The target was Alba, a DNA/RNA-binding protein from a Candidatus Bathyarchaeota archaeon. The site was a largely helical surface, where exposed hydrophobic side chains lay beside a few small polar residues and a lysine-bearing loop.

Target sequence: MEALGEVFIGKKPAMNYVSAALLQLAEKSKICVKARGRMIAKAVTVAEMIKRFNKNIDVESIKIGSEERTAENAGRTRYVSIIEILLSKKEA

The binder was a nanobody of 116 residues, which began as: QVQLQESGGGLVQAGGSLRLSCVASGRTFSDDVVVWFRQAPGKERKFVAAIWDSTIGYAESVKGRFTISRDNAKNTVHLQMNSLKPEDTAVYYCHSNSDSSDDDYWGKGTQVTVSS

Modelled complex:
């Protein structure tokens, strides 16, 4: 079983990311749902939907943080919030 | 206009088999992630099986009994359900979304009833 998959949350419908995650979890032991900024709320929604669609999946860990944004022509450093939600299969 | 239509549901005795079909019209879904979900009365909709390209996945509760397949010439995805149990009783829904587009689609569902 491959160890880790990833799903990056963007502007597509939530079910797009949920479906991709469910497919990957059928083959992989873990998946990391990642998002930035205002997509963080959606990442939580997607993670909870995955759990609802497949009760064998649970949240293993959640990491929050920030990343520096390179500002073009502005010379200012800006930060964007991030989240990484690690989902894994429960033991049989 | 895109539409998904499930068919093949019905009443079957435990141990029997059914084959569900999901047919798309209005677009080719050969590149889509196609997922079967099911919803038992009073329960949440649950993942059953998915297919994308050559990758196939199943929920643990159906592994070894259900087989998902795709017939791109007919723009159809099938779910072969063998060794059916009363616990498989549910409305089965087909869902499709494209890796390359912003749209996703649901069928109206087909009832599967497995009697003991």
């Amino acid at each position: 079983m491959e160890a880790l998959g990833e799903v990056f949350i963007g502007k597509k419908p939530a079910m797009n990311y949920v479906s991709a995650a469910l497919l990957q979890l059928a083959e992989k032991s873990k998946i990391c749902v990642k998002a930035r900024g205002r997509m963080i709320a959606k990442a939580v929604t997607v993670a909870e939907m995955i759990k609802r669609f497949n009760k064998n999946i649970d949240v293993e860990s959640i990491k929050i943080g920030s990343e520096e944004r390179t500002a073009e022509n502005a010379g200012r450093t800006r930060y964007v919030s991030i989240i990484e939600i690690l989902l894994s299969k429960k033991e049989a | 206009q895109v539409q998904l239509q499930e068919s093949g549901g019905g009443l079957v005795q435990a141990g029997g088999s059914l084959r569900l079909s999901c047919v798309a019209s209005g677009r080719t879904f050969s590149d889509d992630v196609v997922v079967w979900f099911r919803q038992a009365p009073g329960k949440e909709r649950k993942f059953v099986a998915a297919i994308w390209d050559s990758t196939i996945g199943y929920a643990e509760s159906v592994k070894g009994r259900f087989t998902i397949s795709r017939d791109n010439a007919k723009n159809t995805v099938h779910l072969q359900m063998n060794s059916l149990k009363p616990e498989d009783t549910a409305v089965y829904y087909c869902h499709s979304n494209s890796d390359s587009s912003d749209d996703d689609y649901w069928g109206k569902g087909t009832q599967v009833t497995v009697s003991s």

All the structures and binding outcomes here were computed, and none was measured. Residues are numbered sequentially along each chain, without an antibody numbering scheme.

In the starting model, the binder's framework residues F37, F47 and W106 covered target M15, L22 and F53, and the backbone of F47 hydrogen-bonded to that of F53. In CDR2, A50 and T55 rested against target L23. From CDR3, H95 met target M15, N97 lay against target N16 while hydrogen-bonding to S19, and D99 made a backbone hydrogen bond with target K12.

The first design introduced G to S at position 57 and D to E at position 102, which lowered predicted binding. G57 in CDR2 had only grazed target L23 and A26, and D102 in CDR3 had been equally peripheral to target K12 and P13. The variant could not be placed reliably, and such faint contacts did little to explain why.

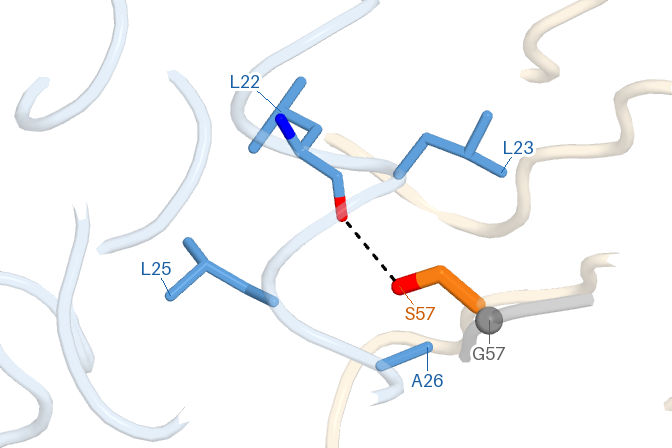
G to S at position 57, with the old residue in gray, the new side chain in orange and target L22, L23, L25 and A26 in blue. Dashes in these pictures mark polar contacts in a single prediction; the text counts only contacts that most of the models share.

Put simply, V to A at position 35 with I to L at position 56 made the modelled binder stick much less tightly. V35 had brushed target S19, and I56 had brushed target L23 and E27. No convincing complex emerged afterwards, which suggested that side-chain shape mattered at one or both positions, even with the hydrophobic character kept.

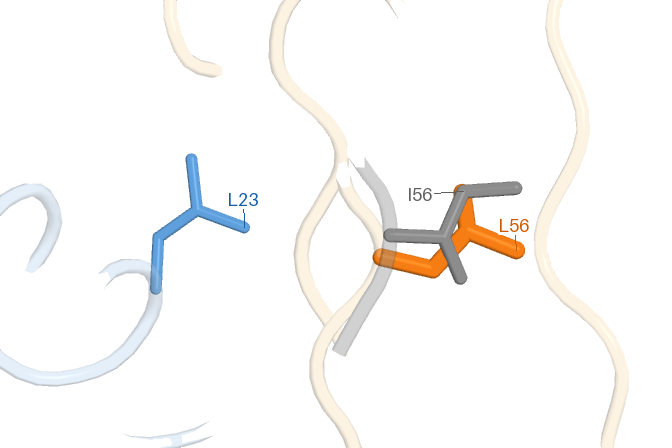
I to L at position 56, beside target L23.

For V to H at position 33 and T to Y at position 55, the prediction was that binding went down. V33 in CDR1 had just reached target S19 and L23, while T55 had sat against L23. With both enlarged, the binding mode became uncertain, perhaps because two rings were hard to fit around the same leucine.

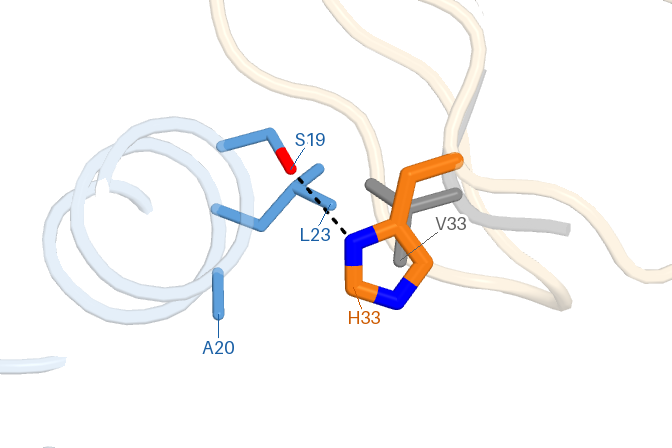
V to H at position 33, facing target S19, A20 and L23.

With V to Y at position 33, D to R at position 53 and D to E at position 99, interaction with the target was predicted to be favoured. Where valine had hardly made contact, Y33 lay across target S19, A20 and L23. Small helical residues such as serine and alanine leave a shallow surface that suits an aromatic ring. E99, one methylene longer than aspartate, formed a salt bridge with target K12, where D99 had offered a backbone hydrogen bond. Position 53 had no persistent contact before or after. The ring and the charge pair were both plausible sources of the gain, though neither was tested alone. This design became the parent sequence.

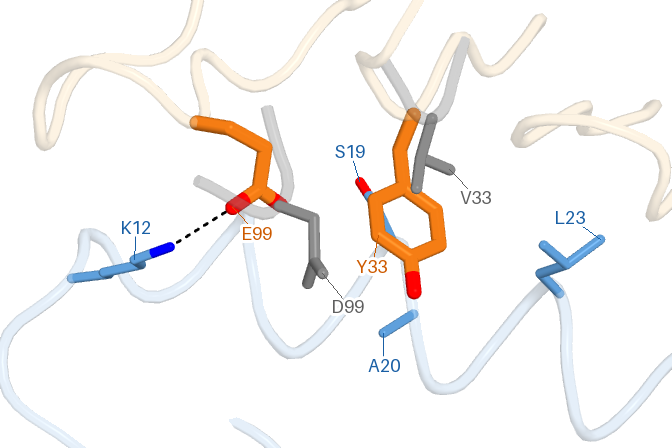
V to Y at position 33 and D to E at position 99, with target K12, S19, A20 and L23.

On that background, T to V at position 55 and D to V at position 102 were computed to disfavour complex formation strongly. T55 had leaned on target L23, and D102 had skirted target K11, K12 and P13, but the variant found no dependable orientation. Valine is about the size of threonine, so the lost hydroxyl may have mattered, as may a hydrophobic group placed beside two lysines.

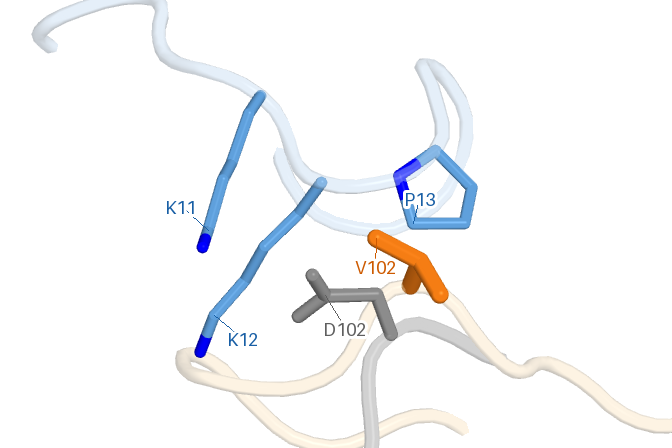
D to V at position 102, overlaid on the parent pose near target K11, K12 and P13.

G to E at position 57, N to H at position 97 and D to N at position 102 gave a much looser predicted binder than the parent sequence. The nanobody adopted a different pose. Position 97 left target N16 and its hydrogen bond to S19, and the histidine settled against target M15 and M49. E57 now grazed target S19 instead of L23 and A26, and N102 had moved from the lysine loop to the edge of target T45. The new contacts apparently did not make up for the old arrangement.

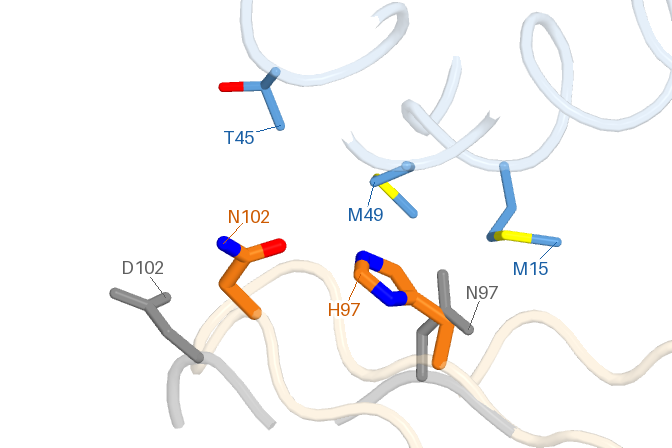
N to H at position 97 and D to N at position 102, with the parent overlaid on the variant's pose beside target M15, T45 and M49.

Introducing I to A at position 56 and N to K at position 97 sharply lowered predicted binding. No reliable complex remained to inspect. I56 had been marginal to target L23 and E27, whereas N97 had fitted against target N16 and bonded to S19. A long, charged lysine would struggle to reproduce the geometry of that short amide.

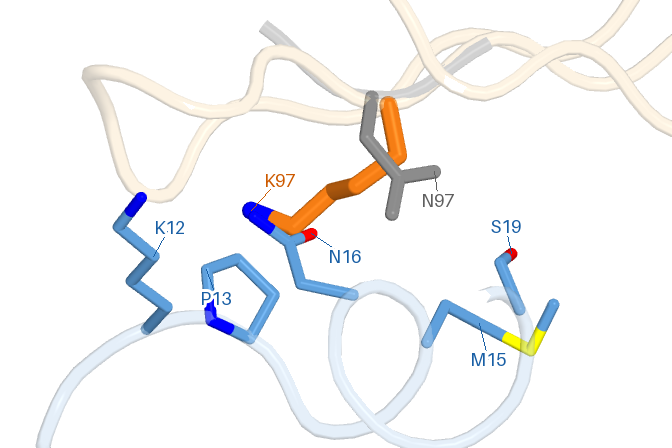
N to K at position 97, overlaid on the parent pose among target M15, N16 and S19.

In short, N to Q at position 97 with D to Y at position 104 made the binder hold far less tightly in the model. N97 had engaged target N16 and S19, and D104 had rested on target M15; the variant had no well-defined placement. Glutamine kept the amide but may have carried it too far out, and tyrosine may have been too bulky for its position.

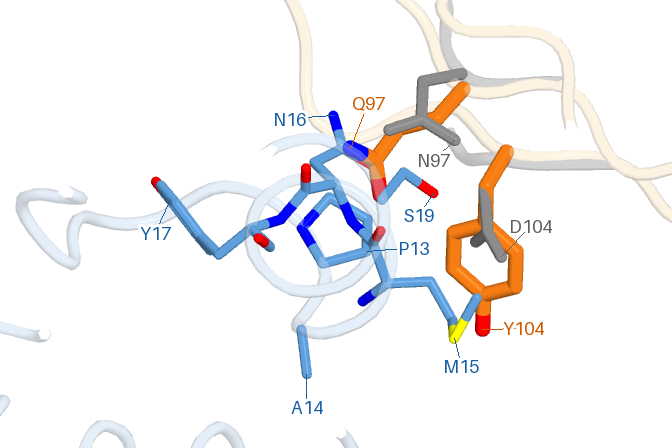
N to Q at position 97 and D to Y at position 104, set on the parent pose by target P13, M15, N16 and S19.

The call for A to L at position 50, D to F at position 103 and D to I at position 104 was a steep fall in computed binding. A50 had already been in contact with target L23, so leucine may have lacked room. D103 had lightly touched target P13 and N16, and D104 had lain against target M15. Without a trustworthy pose, the three hydrophobic replacements could not be judged separately.

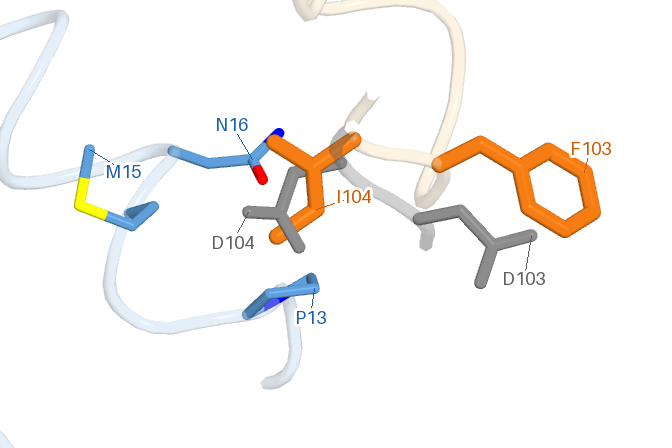
D to F at position 103 and D to I at position 104, near target P13, M15 and N16.

In the design carrying Y to V at position 33, E to L at position 99 and D to E at position 104, the modelled interaction was disfavoured. V33 kept contact with target S19 but gave up the packing on A20 and L23. L99 made a backbone hydrogen bond with target K12 but could not form the salt bridge. E104 met target M15 as aspartate had, and binder D102 gained packing against target P13. The result supported a role for the tyrosine, the glutamate at 99 or both.

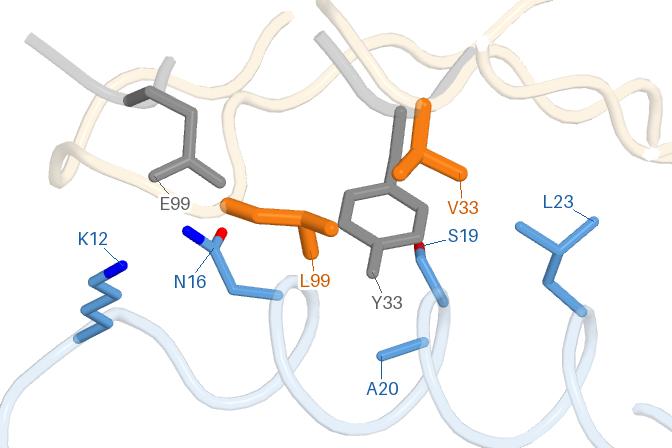
Y to V at position 33 and E to L at position 99, with target K12, N16, S19, A20 and L23.

G to S at position 57 with D to W at position 104 was expected to hinder complex formation severely. The glycine had been close to target L23 and A26, and the aspartate had packed against target M15. The variant could not be docked with confidence. An indole at 104 could have crowded the start of the target helix, although the serine had also featured in an earlier setback.

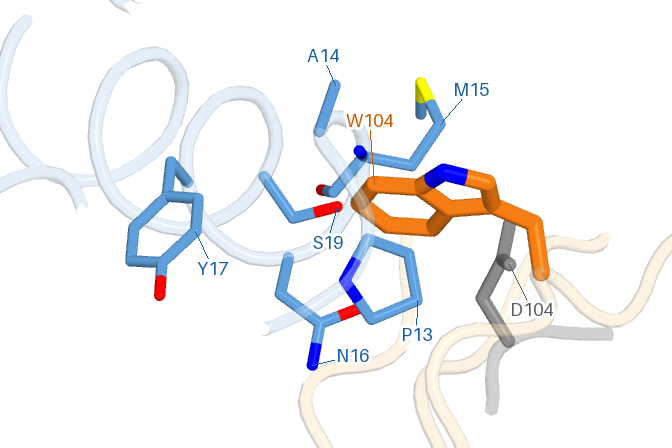
D to W at position 104, overlaid on the parent pose beside target P13, A14, M15 and N16.

V to L at position 35 and N to L at position 97 made the binder far looser than the parent sequence in the prediction. Both original residues had converged on target S19, V35 by packing and N97 by a hydrogen bond, and no clear pose survived their replacement. Leucine probably added unwanted volume at 35, and at 97 it had no polar group to offer the serine.

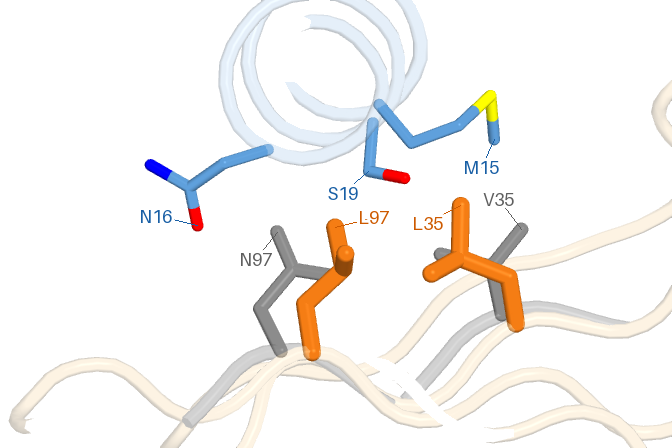
V to L at position 35 and N to L at position 97, around target M15, N16 and S19.

Introducing G to N at position 57 and D to R at position 104 greatly reduced computed binding. G57 had skimmed target L23 and A26, and D104 had contacted target M15, but where the new residues lay was uncertain. Arginine brought length and positive charge near a lysine-bearing loop, and asparagine removed the backbone freedom of glycine. Either could have been costly.

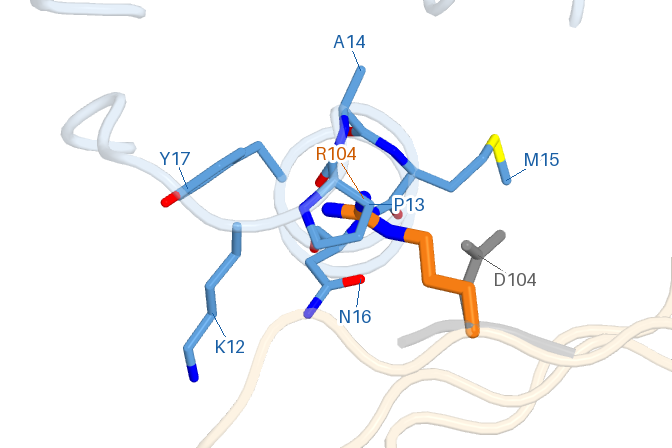
D to R at position 104, set on the parent pose near target K12, P13, M15 and N16.

Together, N to D at position 97, E to M at position 99 and D to N at position 104 made the modelled binder stick much more weakly. The parent residues had engaged target N16 and S19, K12, and M15 respectively, and the variant yielded no credible complex. Methionine could not keep the salt bridge. Aspartate preserved the shape of N97 but exchanged a hydrogen-bond donor for a charge, which can be expensive to bury.

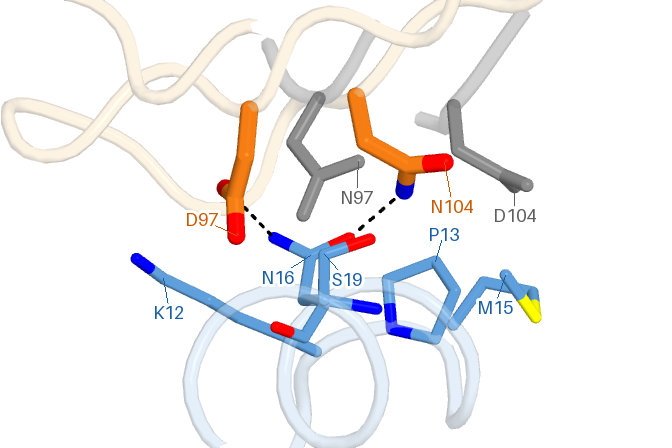
N to D at position 97 and D to N at position 104, with target K12, P13, M15, N16 and S19.

For S to G at position 54 and D to N at position 102, the call was that predicted binding went up. Position 54 had no lasting target contact in either form. N102 grazed target K12 and P13, much as D102 had grazed those two and K11. The contacts did not explain the gain, though glycine might have eased the CDR2 turn. Both replacements were carried into the parent sequence.

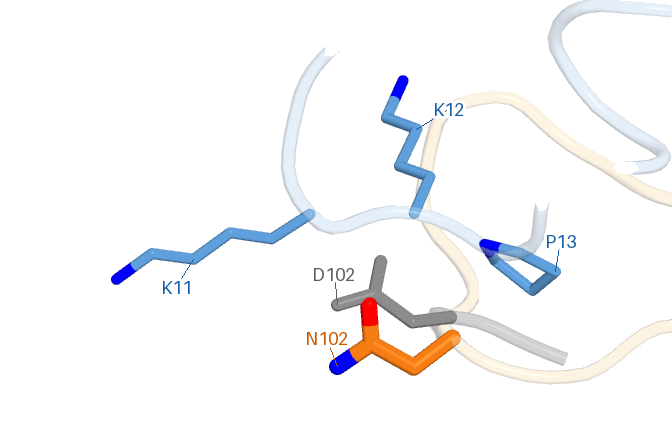
D to N at position 102, beside target K11, K12 and P13.

With N to K at position 97 and D to N at position 103, interaction was predicted to be strongly disfavoured. D103 had scarcely reached target P13, while N97 had still held target N16 and S19. As in the earlier design with this lysine, the binder had no secure placement, making position 97 the likelier cause.

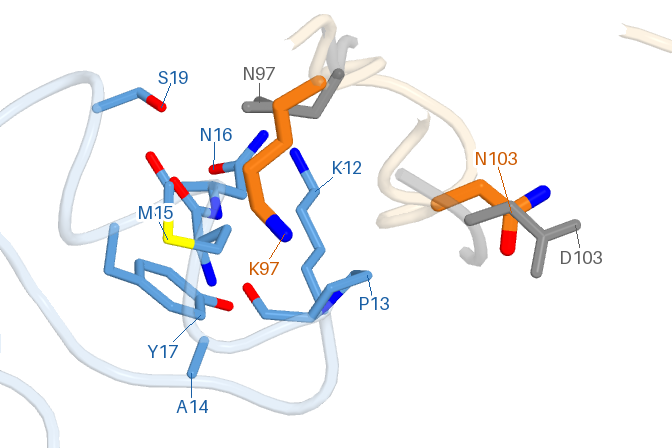
N to K at position 97 and D to N at position 103, overlaid on the parent pose by target P13, M15, N16 and S19.

D to T at position 31, S to T at position 100 and D to Q at position 104 were computed to disfavour complex formation. Position 31 still had no steady contact, and T100 came just within reach of target K12. Q104 packed against target P13 and M15, which D104 had only brushed in this parent. Binder K46, W52 and N102 also gained packing on target K55, L23 and P13 respectively. These added contacts did not account for the decline.

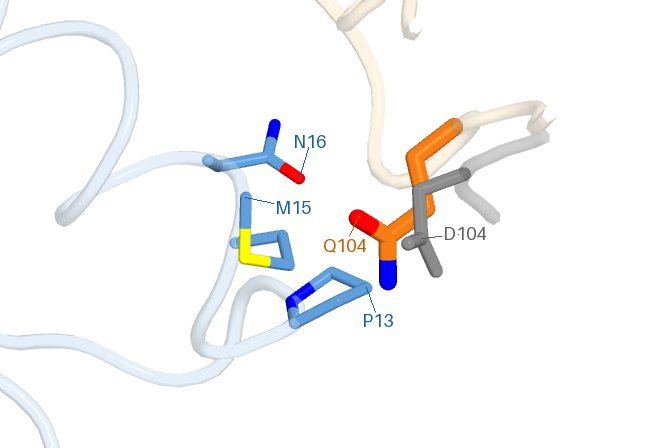
D to Q at position 104, with target P13, M15 and N16.

D to F at position 103 and D to S at position 104 gave a tighter predicted binder than the parent sequence. S104 nestled against target P13, where aspartate had made only glancing contact with P13 and M15. Position 103 traded a light touch on target P13 for one on N16, so the phenylalanine was no obvious anchor. A small neutral residue may have let the loop approach the proline, or shedding two neighbouring negative charges may have settled CDR3. Both replacements joined the parent sequence.

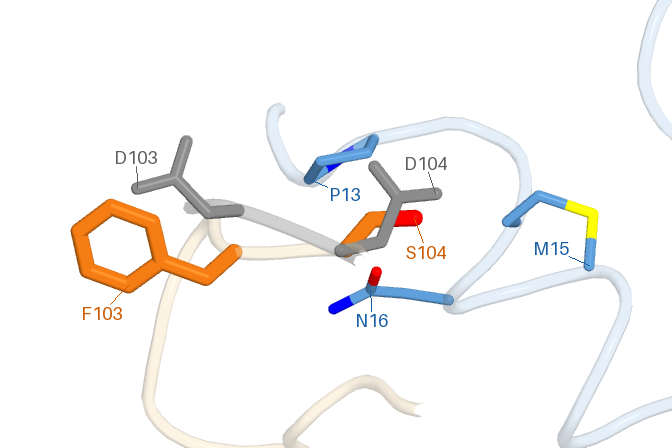
D to F at position 103 and D to S at position 104, near target P13, M15 and N16.

Introducing H to R at position 95, S to G at position 101 and N to R at position 102 lowered predicted binding by a wide margin. H95 had rested on target M15, S101 had made a backbone hydrogen bond with target N16, and N102 had bordered target K12 and P13. The variant's orientation was unresolved. Arginines plausibly suited neither the methionine patch nor the lysine loop, and glycine may have loosened CDR3.

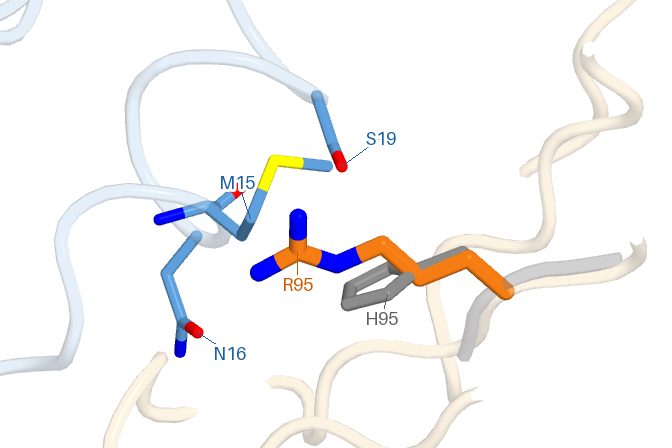
H to R at position 95, overlaid on the parent pose beside target M15, N16 and S19.

The best design overall therefore differed from the start by Y33, R53, G54, E99, N102, F103 and S104. It was predicted to bind far better than the starting nanobody, and its interface was modelled with confidence.

Final sequence: QVQLQESGGGLVQAGGSLRLSCVASGRTFSDDYVVWFRQAPGKERKFVAAIWRGTIGYAESVKGRFTISRDNAKNTVHLQMNSLKPEDTAVYYCHSNSESSNFSYWGKGTQVTVSS

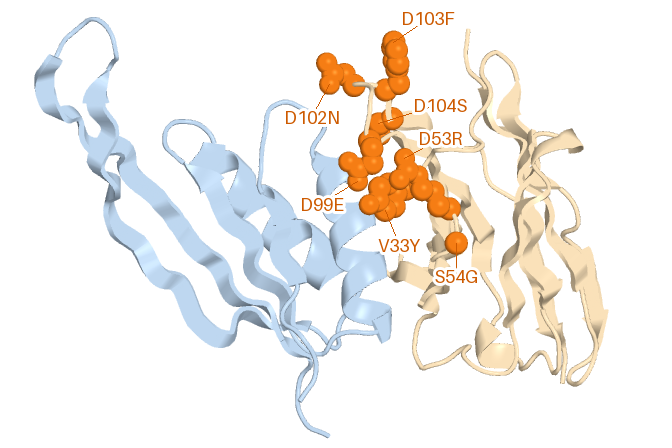
The whole final complex, with the target in pale blue, the binder in pale orange and the side chains that differ from the start as orange spheres.

Taken together, the predictions favoured a binder that covered the target's hydrophobic patch and made well-fitted polar contacts beside it. Binder F37, F47 and W106 supplied aromatic cover for target M15, L22 and F53, although they were never varied, and H95 added to the packing on M15. Along target S19, A20 and L23, the preferred combination was a tyrosine at binder position 33 with compact V35, A50 and T55. In CDR3, it was a short neutral amide at 97 for target N16 and S19, a glutamate at 99 to reach target K12, and a small serine at 104 against target P13, accompanied by F103.

The predictions argued most consistently against replacing binder N97, since every design that did so fared much worse. They also went against bulky or positively charged residues at 104, any side chain at 57, and the replacements tried at 35, 50, 55 and 56. Because replacements always came in groups, these preferences were inferences from combinations: N102 and F103 each appeared in a much poorer design before being kept with different partners.